Minibinder substitutions against ribosome recycling factor

A tryptophan on a helix, with an arginine nearby, marks this site on ribosome recycling factor from Gammaproteobacteria. The binder is an 80-residue helical miniprotein. All structures and outcomes here come from computation, and no affinity has been measured.

Target sequence: MFDIQLNSFVRRVEQTDELKALIKSSGAKLSRKGRSRNWRLQGNWQQFEVIIQHAHMKDEPSWQWVIEKLSTYKPKPKMEELVSIVRLSPAITLQKLIAQTDCTLVEARKAFDIAAWE

Starting binder: QEEEEKEEELRRKFVELADELKKKYGISTSYVFSFRRLVREGYSEEEILEVLEEEAEEFGLSKDQIKIVLEYIKELRKSQ

A model of the two together, with the target as the first chain:
Amino acid sequence: MFDIQLNSFVRRVEQTDELKALIKSSGAKLSRKGRSRNWRLQGNWQQFEVIIQHAHMKDEPSWQWVIEKLSTYKPKPKMEELVSIVRLSPAITLQKLIAQTDCTLVEARKAFDIAAWE
Amino acid sequence: QEEEEKEEELRRKFVELADELKKKYGISTSYVFSFRRLVREGYSEEEILEVLEEEAEEFGLSKDQIKIVLEYIKELRKSQ
């Protein structure tokens, strides 16, 4: 469970009601403290991922600072996930795997080695 | 219609400002662009600075970078 401060939220986003609805539909909790301009967003990564994916579909630039904050909570990829990507993407390179997943070179090499043993 | 043109011009200027700040100082474009509405609605320099500071830590801005962003915003407003 993460707790995100969205300072001056209403004053910095366009189409605020639409973004609020998206956040609520993800299951994350959006609240403000009394009459504060500052808002609080609470959720887990699975909920944040939903918000990020749907917000990209809207392509509203004023939402991107929220998206960037949520993205910092992305968990590191597990080795199982890396291996799966390699197995499902036979043309993928080490460099492309690293770029897509933010894994280390060591992790990428290990994933390729494991994927080869299927 | 006239308001739509002014808003589009401000949006364009903010895109350019955010891109320049990213290129020169590595400052997040999403951080910078989020202040466009505050400028459009006429918030004071002091109010904008307060919000810049409130969000700076999460976006990794130093105090010098906050001042740089504020100066770019001030210059943009002079051209309005």

At the start, binder Ser34 lies against target Trp65 and Arg12. The binder's second helix also brings arginines to target Glu14 and the backbone near it, while its third brings glutamates to target Asn7, Arg12 and Lys69. Every substitution is in the binder and is made on the running best, initially the starting sequence.

Design 1. When Ser34Leu + Tyr43Trp + Glu58Gln is applied, binding is predicted to weaken sharply, and no reliable complex emerges. Leucine cannot keep Ser34's hydrogen bond to target Arg12, and glutamine cannot keep Glu58's salt bridge to target Lys69. Tryptophan adds bulk where Tyr43 rests on target Arg11. Any of these could be responsible.

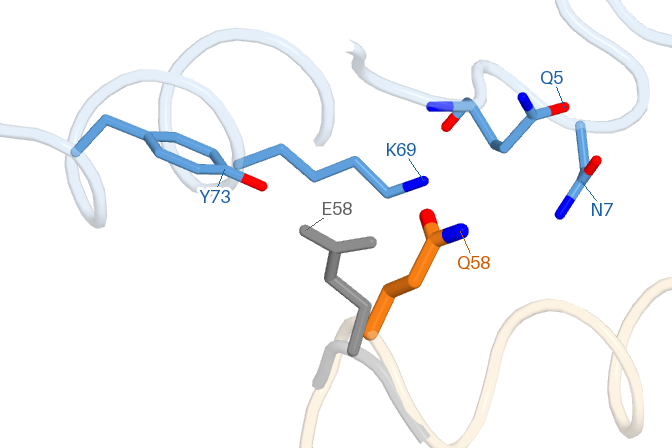
Glu58Gln laid onto the earlier pose near target Asn7 and Lys69, with the old side chain gray, the new one orange and target residues blue. Dashes in these pictures mark polar contacts in a single prediction; only those that persist from model to model count as bonds in the text.

Design 2. With Glu54Arg + Glu55Lys + Phe59Tyr, the modelled binder grips the target far worse and has no dependable placement. Glu54 lies against target Asn7, Glu55 pairs with target Arg12 and Lys69, and Phe59 covers target Trp65. Positive charges facing this basic patch probably repel it, although the tyrosine's share is unknown.

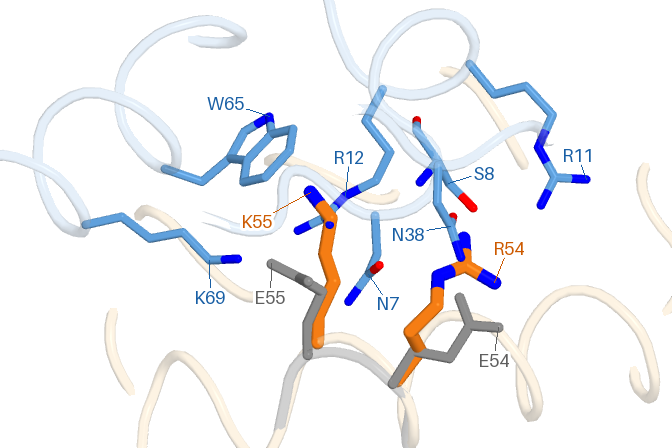
Glu54Arg and Glu55Lys laid onto the earlier pose near target Asn7, Arg12 and Lys69.

Design 3. Ser28Asn is expected to bind about as tightly as the running best. Asparagine keeps this loop position's hydrogen bond to target Glu68, so either small polar donor seems adequate. Binder Glu55 loses its hydrogen bond to target Asn7 at no evident cost. The serine stays.

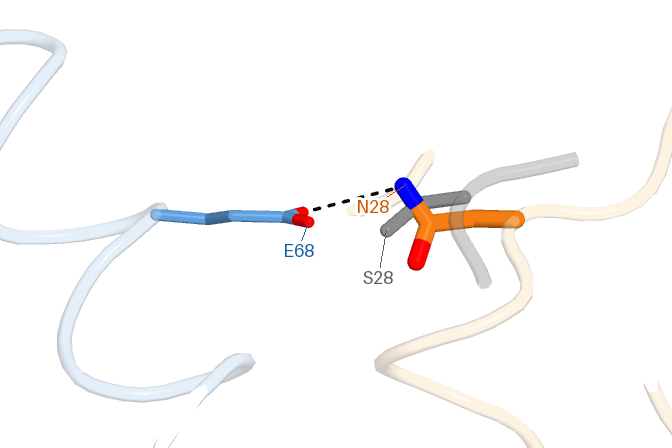
Ser28Asn beside target Glu68.

Design 4. Against the running best, Phe33Tyr ranks higher for predicted binding. Both rings sit on target Pro61 and Ser62 from the binder's second helix. The hydroxyl may suit these partly polar surroundings, but no new contact accounts for the gain. This design becomes the running best.

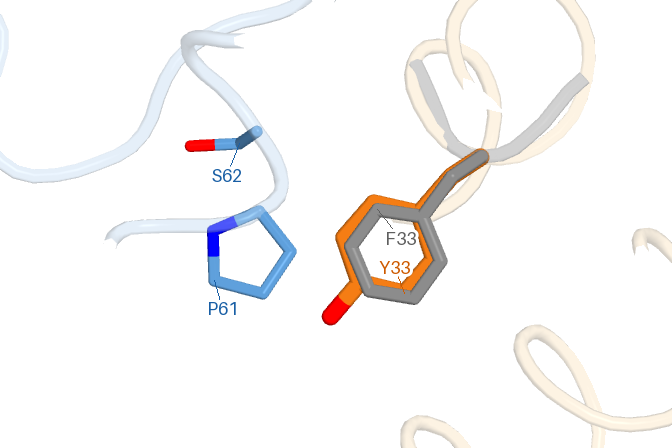
Phe33Tyr beside target Pro61 and Ser62.

Design 5. When Glu55Val is applied, the predicted hold on the target weakens. Valine still touches target Arg12 but gives up the salt bridges to Arg12 and Lys69 and the contact with Asn7. Among other shifts, binder Arg36 gains a salt bridge to target Glu60 and binder Ser28 releases target Glu68. The lost charge pairing is the likeliest cause, and Glu55 is retained.

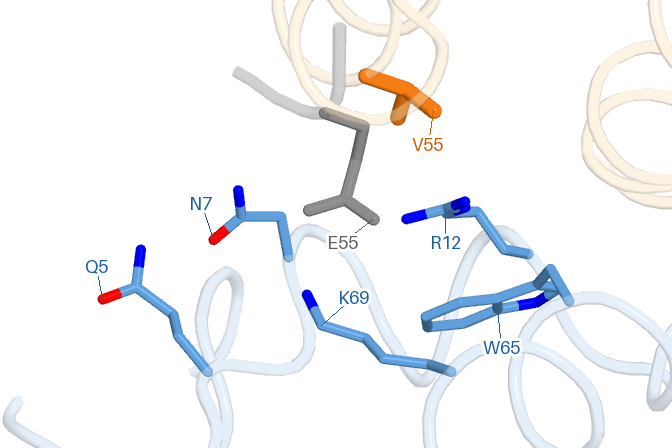
Glu55Val near target Asn7, Arg12 and Lys69.

Design 6. With Arg40Asp + Glu54Phe + Glu58Val, the computed grip is much poorer, and the binder's position is uncertain. Aspartate puts a negative charge where Arg40 pairs with target Glu14. The hydrophobic replacements cannot form the salt bridges that Glu54 makes with target Arg37 and Glu58 with target Lys69. Charge matching presumably suffers on both helices.

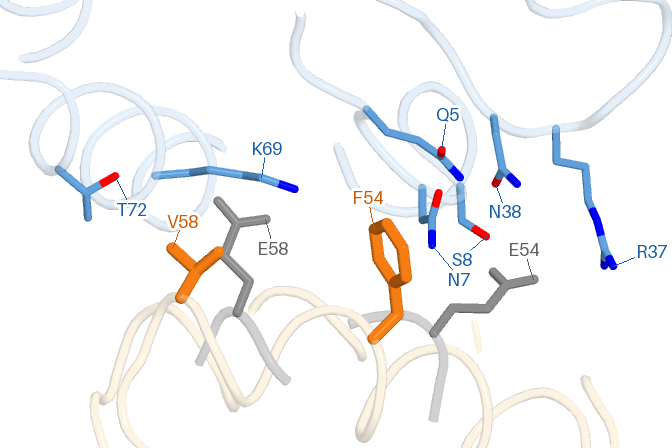
Glu54Phe and Glu58Val near target Asn7, Arg37 and Lys69.

Design 7. Tyr33Trp + Glu50Gln + Phe59Asn is expected to bind far more loosely than the running best, with no trustworthy docking arrangement. Tryptophan may crowd target Pro61 and Ser62, glutamine removes Glu50's salt bridge to target Arg37, and asparagine takes away the ring lying on target Trp65. Their effects cannot be separated.

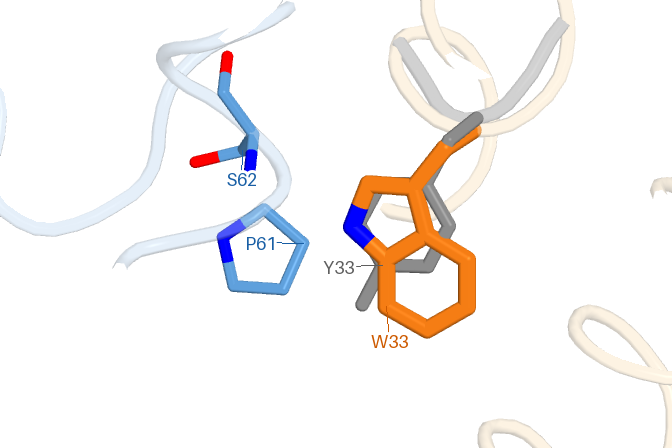
Tyr33Trp beside target Pro61 and Ser62.

Design 8. Compared with the running best, Ser34Asn ranks far lower for predicted binding and yields no credible complex. Serine nestles against target Arg12 and Trp65 while hydrogen bonding to the arginine. Asparagine can also form hydrogen bonds, so its greater size or different geometry is probably the difficulty. This substitution alone is enough to upset the modelled interface.

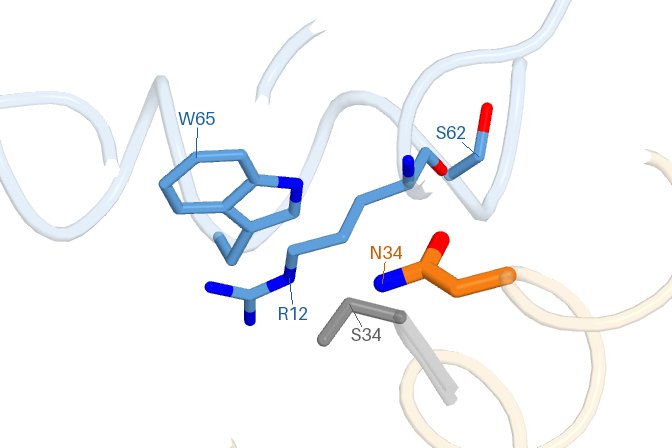
Ser34Asn among target Arg12, Ser62 and Trp65.

Design 9. When Phe35Leu + Glu55Met + Glu58Asp is applied, predicted binding falls steeply and the binder finds no clear seat. Phe35 only grazes target Arg12. Methionine removes Glu55's charge, as valine does in design 5, and aspartate shortens position 58's reach toward target Lys69. Poorer charge pairing plausibly contributes.

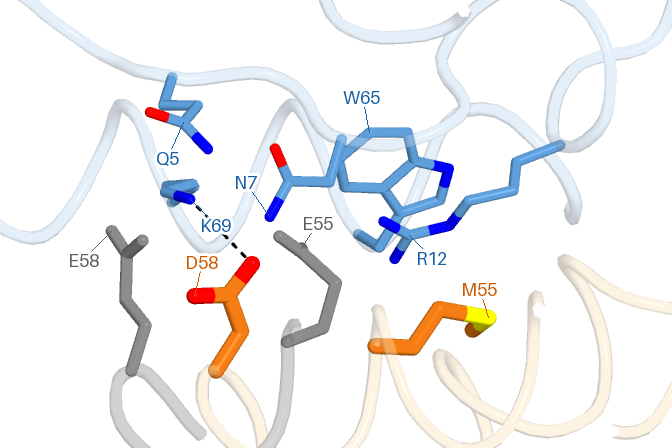
Glu55Met and Glu58Asp near target Arg12, Trp65 and Lys69.

Design 10. With Arg36Glu + Arg40Leu + Glu58Asn, the binder is predicted to hold far less well, and its orientation is unresolved. Both arginines form salt bridges with target Glu14, which would now face an acid and a hydrophobic side chain. Target Lys69 also loses Glu58 as a charged partner. These losses may well add up.

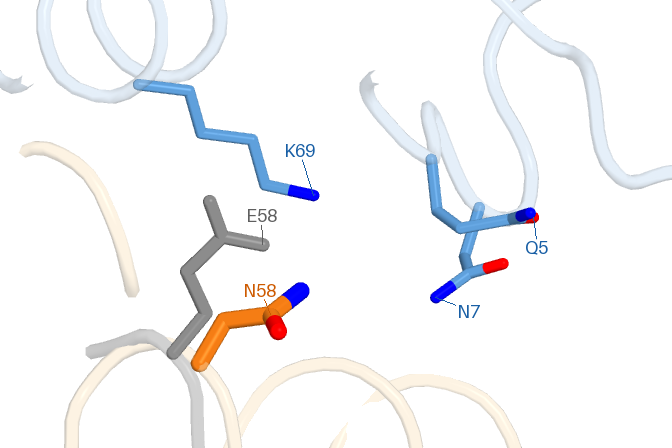
Glu58Asn laid onto the earlier pose near target Asn7 and Lys69.

Design 11. Arg11Lys is computed to be on par with the running best. Neither side chain at this position in the binder's first helix makes a lasting target contact, and the charge is unchanged. The arginine stays.

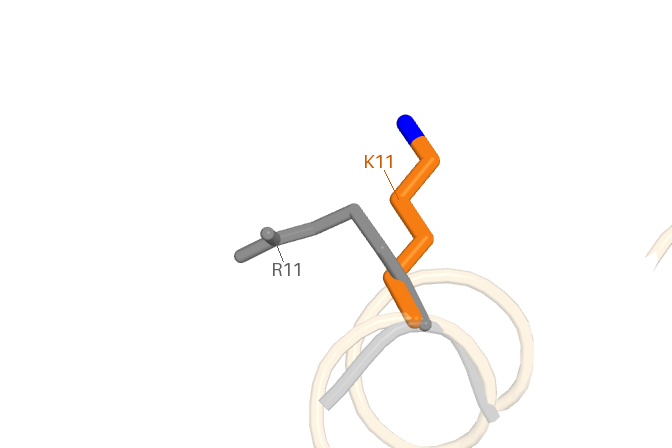
Arg11Lys, with no target residue close enough to be drawn.

Design 12. Set against the running best, Glu7Tyr + Arg36Gln + Val51Phe ranks higher for predicted binding. Glu7 sits near the like charge of target Glu14, whereas tyrosine lies against that residue and hydrogen bonds to target Glu60. Gln36 replaces a salt bridge to target Glu14 with a hydrogen bond. Val51 touches target Ser8 and Arg12, while the larger Phe51 spans Ser8, Arg11 and Arg37. Binder Arg11 now engages target Pro61 and the Asp59 backbone, although some contacts lapse, including that of binder Ser28 with target Glu68. Less repulsion and broader packing may explain the gain, but no substitution earns sole credit. All three are carried forward.

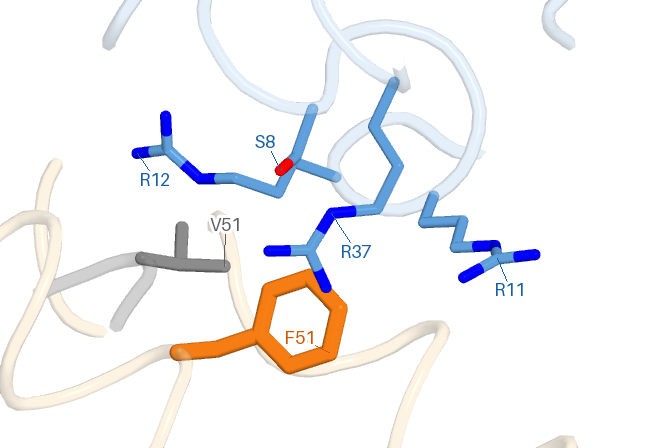
Val51Phe among target Ser8, Arg11, Arg12 and Arg37.

Design 13. When Leu38Arg + Glu50Leu + Glu54Lys is applied, modelled binding drops heavily and no convincing complex forms. Leu38 only brushes target Arg11, and Glu50 only brushes target Arg37, with which Glu54 forms a salt bridge. The new arginine and lysine bring positive charge toward these target arginines, so repulsion is a reasonable explanation.

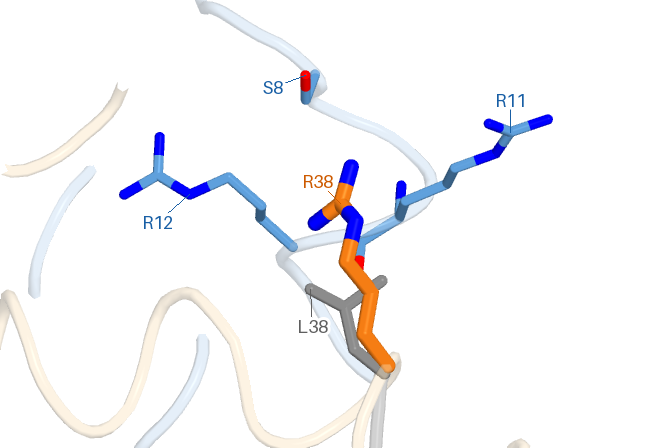
Leu38Arg laid onto the earlier pose near target Ser8, Arg11 and Arg12.

Design 14. With Tyr7His + Ser34Val + Tyr43Asp, the predicted grip is far worse and the docking is unreliable. The substitutions put at risk Tyr7's contacts with target Glu14 and Glu60 and Tyr43's hydrogen bond to target Arg11. Valine adds bulk at position 34 and cannot hydrogen bond to target Arg12. Design 8 makes that position a suspect, though not the only one.

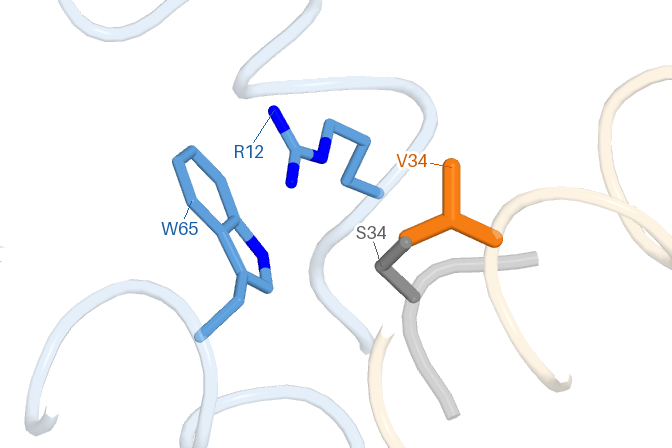
Ser34Val beside target Arg12 and Trp65.

Design 15. Glu50Ile is expected to match the running best in binding. The glutamate by now has only a glancing contact with target Arg37, and isoleucine makes no persistent contact, so little seems to be at stake. Glu50 stays.

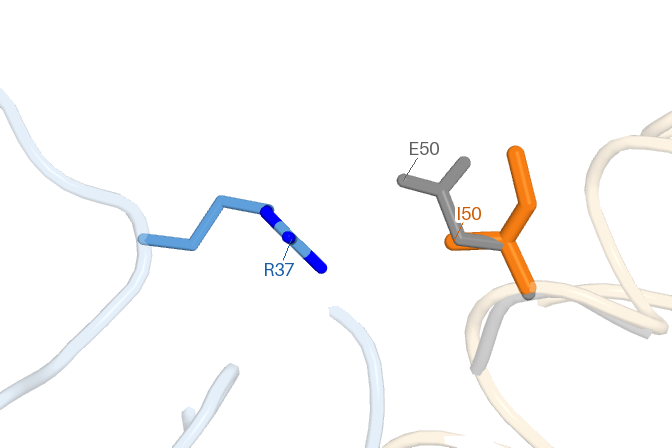
Glu50Ile near target Arg37.

Design 16. Relative to the running best, Arg11Asn + Arg37Tyr + Glu54Asp ranks much lower for predicted binding, with no well-defined complex. Binder Arg37 hydrogen bonds to target Thr16 and the backbone of Val10 and Val13, a network that a rigid ring is unlikely to reproduce. The shorter Asn11 and Asp54 may also fall short of the target's Asp59 backbone and Arg37, respectively.

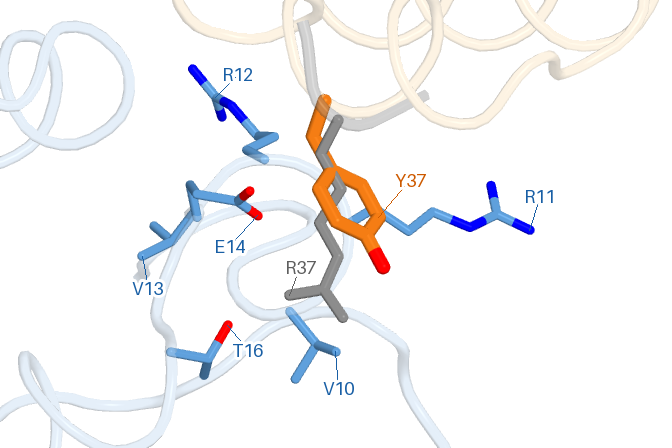
Arg37Tyr among target Val10, Val13, Glu14 and Thr16.

Design 17. When Arg11Lys + Arg37Lys + Arg77Lys is applied, binding is predicted to strengthen. Lys11 keeps the contacts with target Asp59 and Pro61. Lys37 keeps the hydrogen bonds to target Val10, Val13 and Thr16, along with the packing against Arg11 and Glu14. Position 77 has no regular target contact with either residue. Lysine preserves charge and most of the reach, but the unchanged contacts leave the gain unexplained. This design becomes the running best.

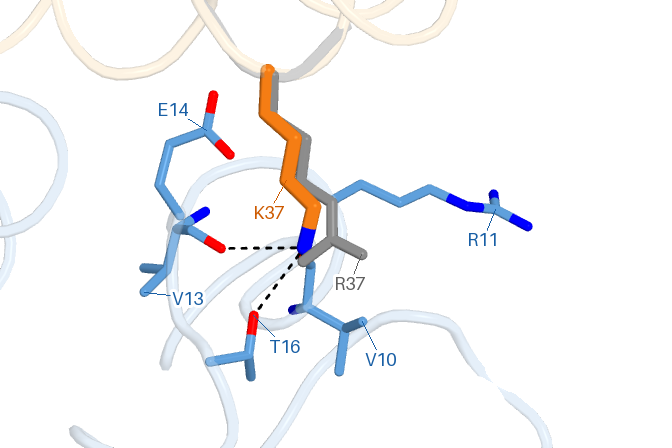
Arg37Lys among target Val10, Val13, Glu14 and Thr16.

Design 18. With Tyr43Glu + Phe59Tyr + Ile73Val, the modelled binder grips the target worse. Glu43 loses the tyrosine's hydrogen bond to target Arg11, although binder Glu47 gains a salt bridge there. Tyr59 turns a faint contact with target Arg12 into a hydrogen bond, while binder Ser34 loses its own bond to that arginine. Binder Glu54 also parts from target Arg37, and position 73 remains outside the interface. The new contacts apparently fail to repay the lost ones, and the design is set aside.

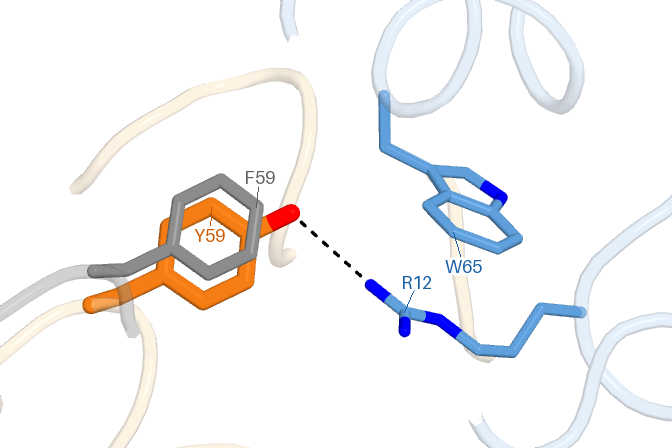
Phe59Tyr beside target Arg12 and Trp65.

Design 19. Glu9Lys + Leu38Val + Leu70Phe is predicted to bind about as well as the running best. Positions 9 and 70 make no sustained target contact, and Val38 lies more firmly against target Arg11 than leucine does. That arginine gains salt bridges with binder Glu54 and Glu55 but loses contacts with binder Lys37 and Tyr43. The changes seem to cancel, and none is kept.

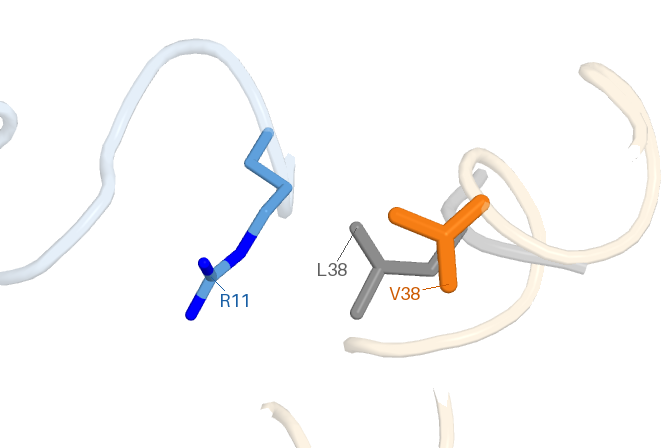
Leu38Val beside target Arg11.

Design 17 is the best overall, with a confidently modelled interface and far better predicted binding than the start. It carries Glu7Tyr + Arg11Lys + Phe33Tyr + Arg36Gln + Arg37Lys + Val51Phe + Arg77Lys.

Final binder: QEEEEKYEELKRKFVELADELKKKYGISTSYVYSFQKLVREGYSEEEILEFLEEEAEEFGLSKDQIKIVLEYIKELKKSQ

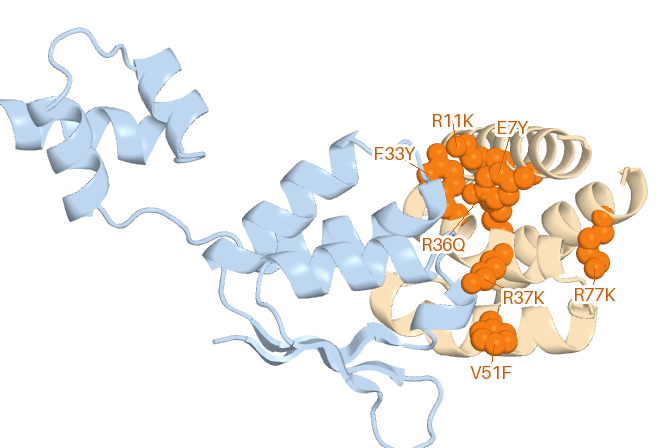
The whole final complex, with the target pale blue, the binder pale orange and side chains that differ from the start as orange spheres.

The predictions favor serine at binder position 34 against target Arg12 and Trp65, glutamate at 55 for target Arg12, and tyrosine over phenylalanine at 33 on target Pro61. Single substitutions support each of these. Binder Ser30 also sits on target Trp65 and hydrogen bonds to Glu68, but is never varied.

Evidence from combined substitutions is less direct. It favors long, positive hydrogen bond donors at binder positions 11 and 37 for the target backbone, with lysine in the best design. Around target Glu14 it favors binder Tyr7, Gln36 and Arg40. Target Arg11 is met by binder Tyr43 and Phe51, and target Arg37 and Lys69 by binder Glu54 and Glu58.

The predictions argue against enlarging binder Ser34, stripping the acids from positions 54, 55 and 58, and putting a ring at 37. They also disfavor placing acids beside target Glu14 or adding positive charge opposite the target's arginines and Lys69.